Interface swaps in a minibinder against a Clp ATPase C-terminal domain

The target was a bacterial Clp ATPase C-terminal domain-containing protein.

Target sequence: MLSKDDLEKIVEIQLEHLSKRLREKHINVEFTDNAKKQLMDEGYDPAFGARPLKRTIQQRLENRLAAELLEGKFAPGDSIKIDADGHSFKFEKIN

Starting binder sequence: SEADNDRVQNFLLDMVLEIAPLAKYLPPGLLKKLKDLKKKGADFYADMKRRGIPFSPDQMAVMQAALKRAKELIAEEKKNIAAGIRNQ

Modelled complex:
């Protein structure tokens, strides 16, 4: 059974992997503690470990970011703050 | 499998990141198809592949057309910069 500390480390590892790929394309992202907590809450299942977390990140973060990049709301060179309110994620350009 | 789904999702994200700088020059209909494919196509096609139904040629064609067009625009811009020609 994963502890809260173990799950938080897994969340940070997965988010750093995403951040690294985005940074290679000159897109910087910041994740608030609220965003990490919401990912932990949505992406943890004792039976499947961290596997649901990858799907949560893909569906809640990657898909939305892809859509907003294709629509032009965000572009390479931007810095984006990703926050959450316990229900939805908020993406905000900070540069 | 899970590994196949991850590979498809990573490919789709990489493709979006490649074409994002040029997205405003691409047809809106193509952009809409790419968004829809990223949002549900990979998970949907992972389920179809598990049931023995392969990734559809039409959806592969959409992804490849967008990537090809983006690569063409990038290559043309690089060529114009090297030749000192402004592409209007």
């Amino acid at each position: 059974m994963l502890s809260k500390d173990d799950l938080e480390k897994i969340v940070e590892i997965q988010l750093e992997h995403l951040s690294k790929r985005l940074r290679e394309k000159h897109i910087n992202v910041e994740f608030t503690d609220n965003a990490k907590k919401q990912l932990m809450d949505e992406g943890y299942d004792p039976a499947f470990g961290a596997r649901p977390l990858k799907r949560t990140i893909q569906q809640r973060l990657e898909n939305r970011l892809a859509a907003e990049l294709l629509e032009g709301k965000f572009a390479p060179g931007d810095s984006i703050k990703i926050d959450a309110d316990g229900h939805s994620f908020k993406f905000e350009k900070i540069n | 499998s899970e590994a196949d789904n991850d590979r498809v999702q990573n490919f789709l994200l990489d493709m979006v990141l490649e074409i994002a700088p040029l997205a405003k020059y691409l047809p809106p209909g193509l952009l809409k198809k790419l968004k829809d494919l990223k949002k549900k196509g990979a998970d949907f096609y992972a389920d179809m592949k598990r049931r023995g139904i392969p990734f559809s040629p039409d959806q592969m064609a959409v992804m490849q057309a967008a990537l090809k067009r983006a690569k063409e625009l990038i290559a043309e811009e690089k060529k114009n910069i090297a030749a000192g020609i402004r592409n209007q």

All structures and binding outcomes described here were predicted by computation, and none was measured.

Trial 1 applied L13V, L31K and K38R to the starting binder, which served as the reference. L13, on helix 1, had rested against target R21 and E62. On helix 2, L31 had touched target L70, while K38 had formed a salt bridge with target E62 and a hydrogen bond with target N63. The predicted verdict was a loss. The variant could not be placed reliably on the target. Shortening one leucine and replacing another with a charged residue may have weakened packing, but the effects could not be separated.

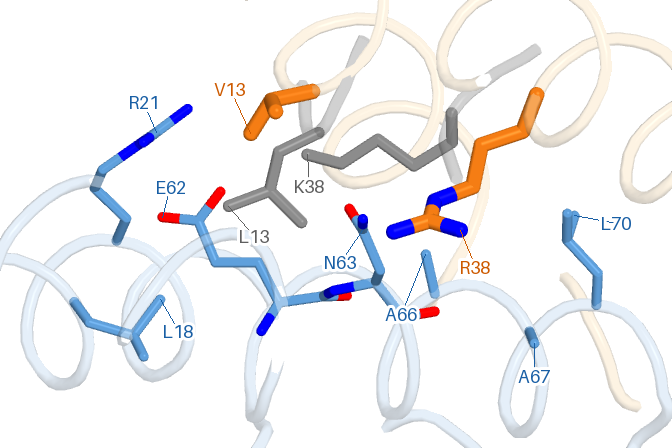
K38R and L13V, overlaid on the earlier pose near target R21, E62 and N63, with old side chains in gray, new ones in orange and target residues in blue. Only one of the repeated predictions is pictured each time, with dashes for its possible hydrogen bonds; the text follows the consensus of the predictions, so the two can differ.

Trial 2 made K38H alone, replacing the lysine that engaged target E62 and N63. The binder was predicted to bind less strongly, and its position became uncertain. Histidine is shorter and mostly uncharged, so it probably could not reproduce the lysine's contacts in this otherwise unchanged binder.

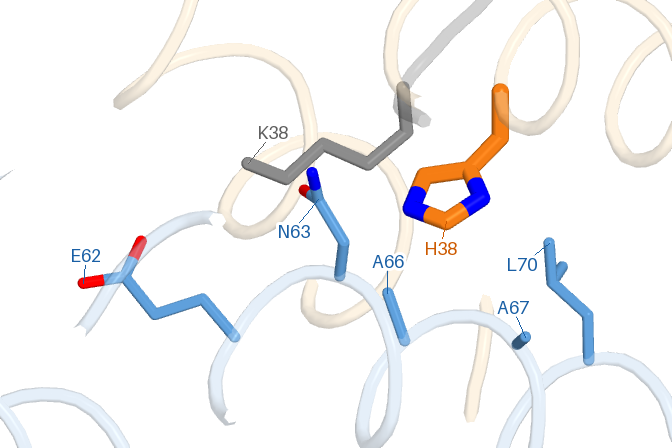
K38H beside target E62, N63, A66, A67 and L70.

Trial 3 combined N5S and V16E on helix 1, where N5 had leaned on target R55 and V16 on target A66 and L70. The modelled grip loosened, and no dependable complex emerged. Putting a carboxylate against nonpolar side chains was a plausible cause, although N5S may have contributed.

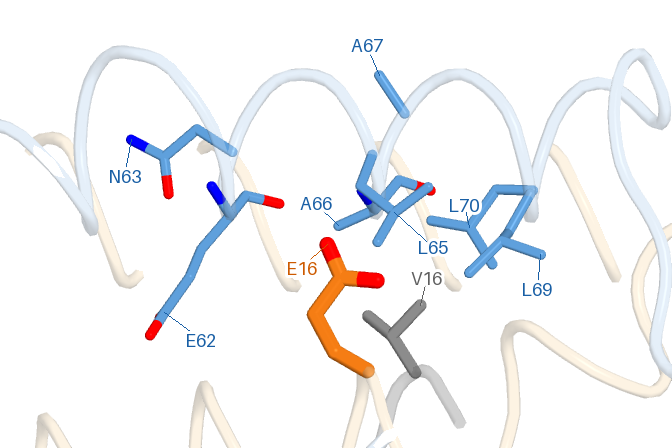
V16E, overlaid on the earlier pose near target A66, L69 and L70.

Trial 4 paired E2D with K38F. E2, near the start of helix 1, had formed a salt bridge with target R55, and K38 had engaged target E62 and N63. The result was a worse predicted binder with no well-defined placement. Phenylalanine cannot make lysine's polar contacts and aspartate has less reach than glutamate, so either swap could have mattered.

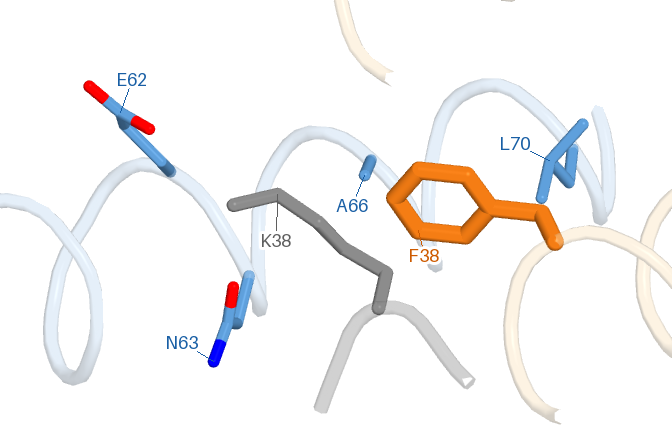
K38F, overlaid on the earlier pose near target E62, N63, A66 and L70.

Trial 5 introduced L13P at the leucine lying against target R21 and E62. The computed verdict was a loss, with the binding mode unresolved. Proline lacks the backbone hydrogen needed for helical hydrogen bonding, so it probably disturbed helix 1 as well as removing the leucine's packing.

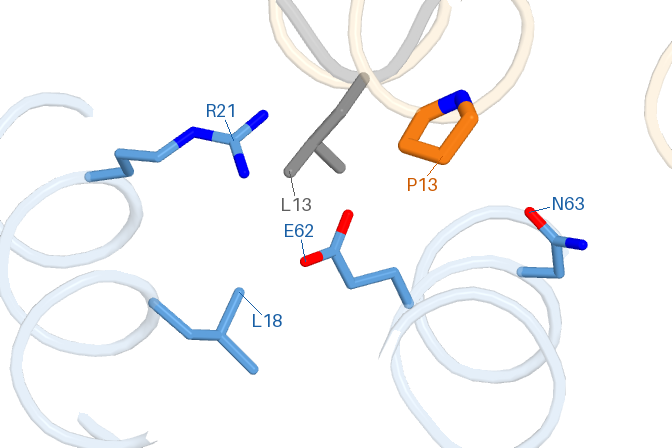
L13P beside target L18, R21, E62 and N63.

Trial 6 tested Q9F on helix 1, where the glutamine had touched target Q58. The variant was expected to bind less strongly and had no reliable pose. The nearby target surface, including Q58, E62 and N63, was polar and may have been a poor match for a bulky aromatic ring.

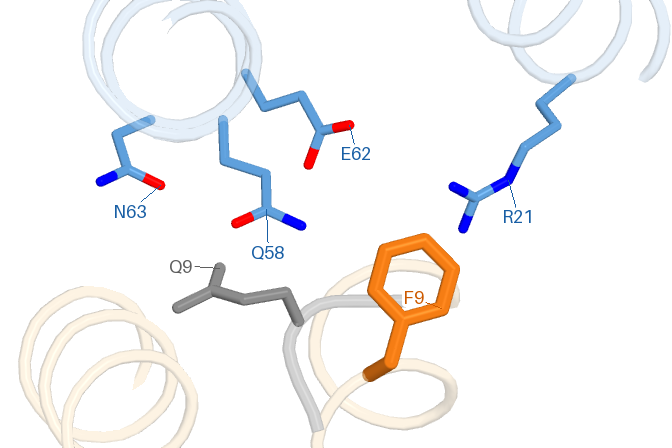
Q9F, overlaid on the earlier pose near target R21, Q58, E62 and N63.

Trial 7 made Q9I, N10H and L17K along helix 1. Q9 had contacted target Q58, N10 had hydrogen-bonded to target R21, and L17 had lain against target L22 and K25. The predicted hold weakened, and the complex was too uncertain to interpret. A lysine near target R21 and K25 could have been repelled, but no swap was isolated.

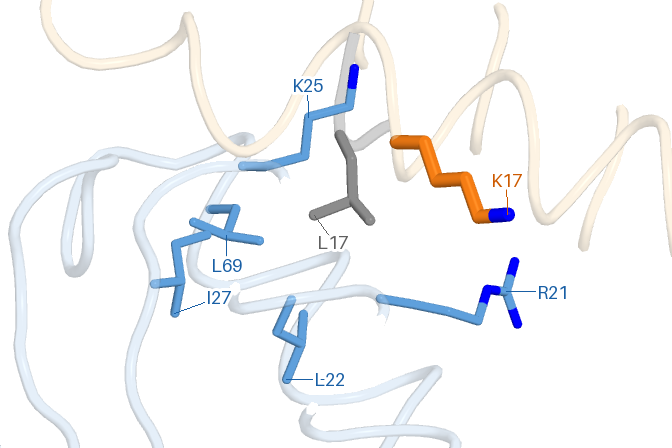
L17K, overlaid on the earlier pose near target R21, L22, K25, I27 and L69.

Trial 8 made Q9Y, again replacing the glutamine next to target Q58. This gave a worse binder in the prediction, without a settled position. As with phenylalanine, the ring may have fitted this polar site badly, even with a hydroxyl group added.

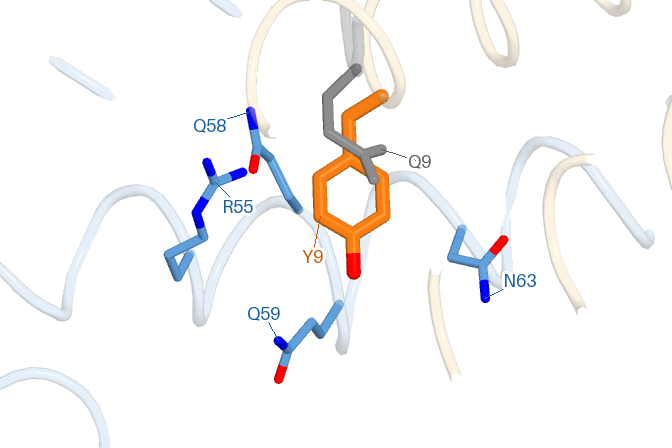
Q9Y beside target R55, Q58, Q59 and N63.

Trial 9 combined M15F, P21V and K38H. On helix 1, M15 had made no consistent target contact and P21 had touched P76 in a target loop, while K38 had engaged target E62 and N63. The predicted verdict was roughly neutral, and the swaps were not kept. F15 stayed out of the interface, V21 reached target K25 and P76, and H38 lay against target L70. Binder K35 gained a hydrogen bond to the backbone of target L70 but lost packing against target A67 and E71, and binder A23 left target L70. Because K38H alone had been unfavorable, one or both companion swaps apparently compensated for it.

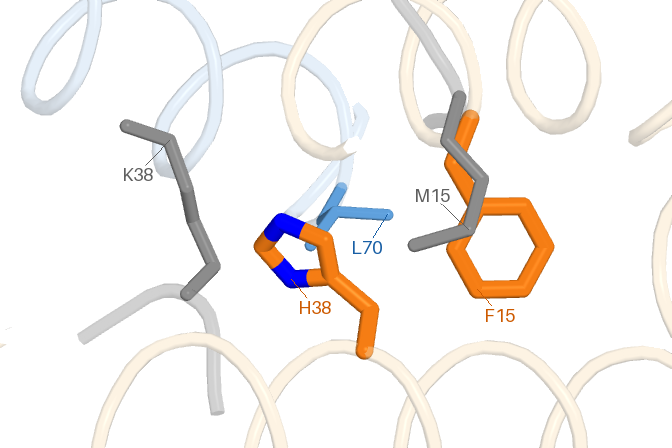
K38H and M15F with target L70, the old binder overlaid on the new pose.

Trial 10 paired L13I with L34F. L13 had contacted target R21 and E62, whereas L34 on helix 2 had only grazed target L70. Weaker binding was predicted, with no trustworthy placement. Isoleucine, like the valine of trial 1, branches close to the backbone and may have fitted position 13 poorly, although neither was tested alone.

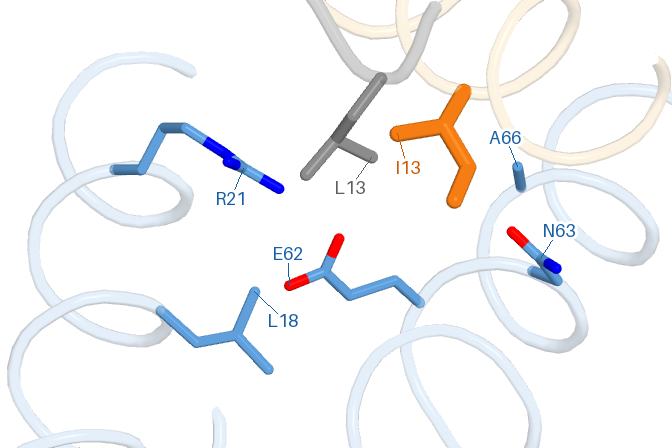
L13I beside target L18, R21, E62, N63 and A66.

Trial 11 introduced V16R at the valine facing target A66 and L70. The computed grip loosened, and the binder found no clear pose. Together with trial 3, this suggested that the nonpolar patch preferred a compact hydrophobic side chain to a longer one of either charge.

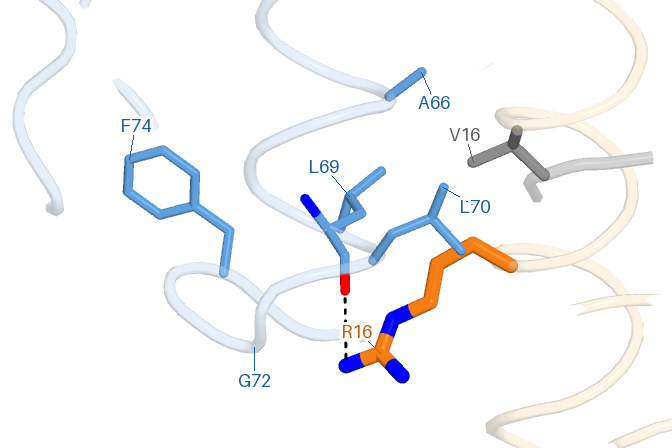
V16R beside target A66, L69, L70, G72 and F74.

Trial 12 made E2A and D6L. E2 had paired with target R55, while D6, a helical turn away, had formed salt bridges with target K54 and R55 and a hydrogen bond with target Q58. The prediction was a worse binder, with no convincing complex. Removing both acids probably cost the attraction to this basic patch.

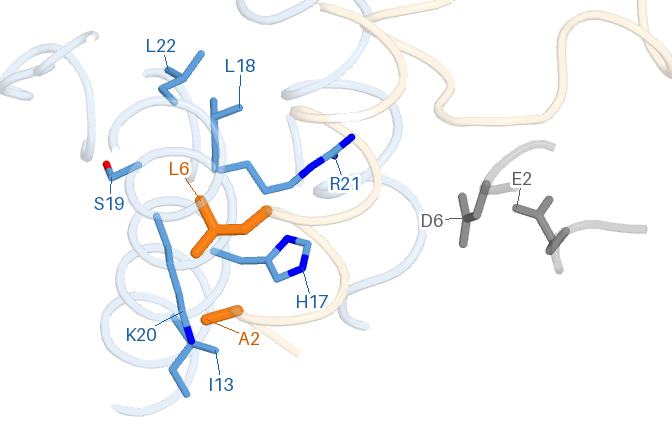
D6L and E2A, overlaid on the earlier pose, with target residues including H17, L18, K20 and R21.

Trial 13 applied E2D, L13F and K38Q to the reference, which was still the starting binder. E2 had paired with target R55, L13 had touched target R21 and E62, and K38 had engaged target E62 and N63. The predicted verdict was a gain, and this variant became the reference. D2 formed a backbone hydrogen bond with target R55, and F13 kept the leucine's partners while also reaching target L18 and A66. Q38 hydrogen-bonded to the backbone of target N63 and lay along target A66, A67 and L70. Binder A20 and A42 gained contact with target P76 and N63, respectively, while binder D6 and N10 lost hydrogen bonds. Broader packing at positions 13 and 38 was a plausible explanation, but no single swap could be credited.

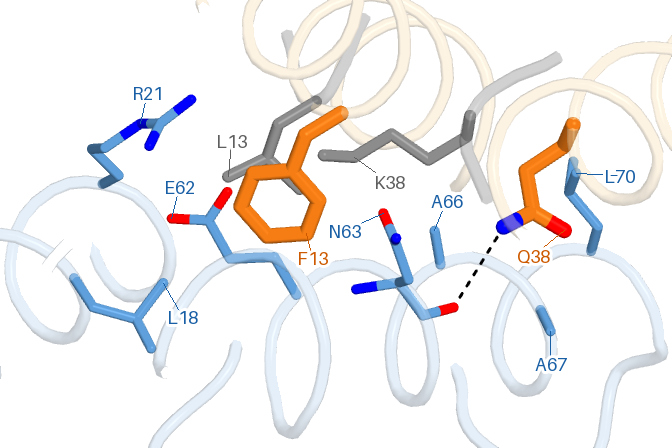
L13F and K38Q beside target L18, R21, E62, N63, A66, A67 and L70.

Trial 14 made R51K on helix 2 and I85K in a loop, replacing residues that had no persistent target contact. The variant was predicted to bind far more strongly and became the reference. Neither lysine engaged the target steadily. Elsewhere, binder D6 and Q9 gained hydrogen bonds to target Q58, D6 settled against target K54, and binder A20 left target P76. Any effect was presumably indirect, and the contacts did not explain its size.

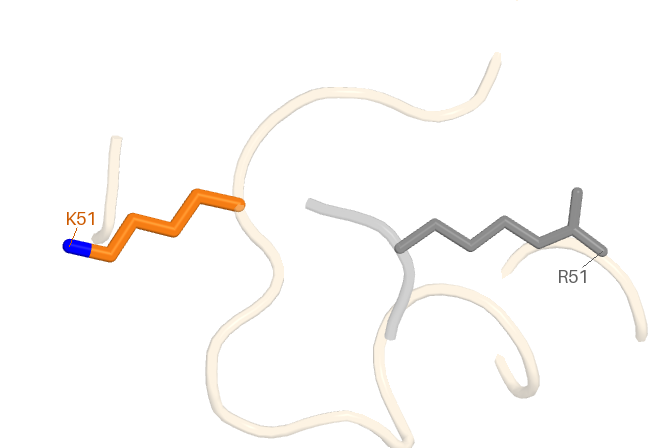
R51K, with the old binder overlaid on the new pose and no target residue near enough to draw.

Trial 15 tested Q38E, replacing the glutamine that had bonded to the backbone of target N63 and touched target A66, A67 and L70. The modelled grip tightened greatly, and the swap was carried into the reference. The binder shifted on the target, leaving E38 without a stable partner. Binder D2 gained a salt bridge with target R55, and binder N5 a hydrogen bond with target Q58. Binder Q9 moved its hydrogen bond from target Q58 to E62, while binder D6 and K35 lost packing against target K54 and L70, respectively. The new charge may have favored a pose that seated the polar end of helix 1 better.

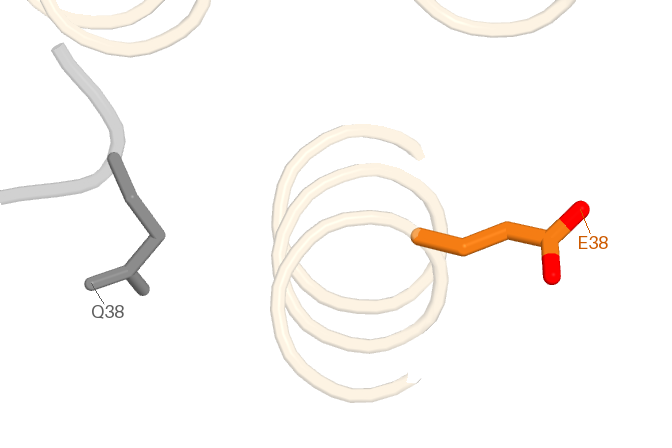
Q38E, with the old binder overlaid on the new pose and no target residue within drawing distance.

Trial 16 combined F13N and E18D on helix 1. F13 had nestled among target L18, R21, L22 and E62, and E18 had formed a salt bridge with target K25. The outcome was a worse predicted binder, so the reference was retained. N13 made only a hydrogen bond to target E62, whereas D18 preserved the salt bridge. New contacts elsewhere, including binder L17 with target L22, did not make up the difference. Loss of the ring's packing was the likelier cause, although the swaps were not separated.

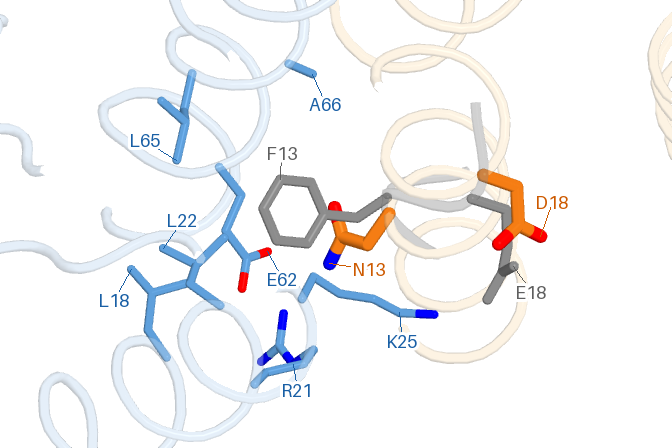
F13N and E18D beside target L18, R21, L22, K25 and E62.

The best design overall came from trial 15. It carried E2D, L13F, K38E, R51K and I85K relative to the start and was predicted to bind far better, with a confidently modelled interface.

Final binder sequence: SDADNDRVQNFLFDMVLEIAPLAKYLPPGLLKKLKDLEKKGADFYADMKRKGIPFSPDQMAVMQAALKRAKELIAEEKKNIAAGKRNQ

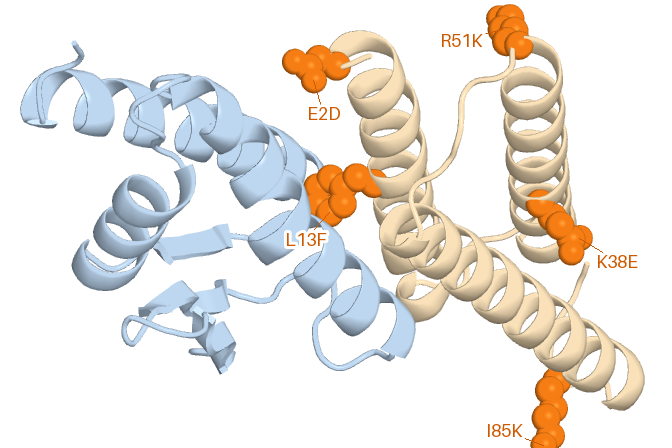
The whole final complex, with the target in pale blue, the binder in pale orange and side chains that differ from the start as orange spheres.

The predictions favored an interface carried mainly by binder helix 1. Acidic residues at positions 2, 6, 14 and 18 met target R55, K54, R21 and K25, respectively, and the amides of N5, Q9 and N10 supplied hydrogen bonds. A large hydrophobic side chain, here phenylalanine, suited position 13 against target L18, R21, L22 and E62. Nonpolar V16 and I19 covered the patch around target L70, and binder A20, P21, K24 and Y25 gathered at target P76. Helix 3 added support, with V62 against target N63 and binder A66 and R69 against target L70. Position 38 depended on context, and glutamate was preferred to glutamine in the improved binder despite making no steady contact. The predictions argued against aromatic rings at position 9, proline at 13 and arginine at 16. Less certainly, because the swaps came in combinations, they also disfavored valine, isoleucine or asparagine at 13, glutamate at 16, and removal of the acids at 2 and 6.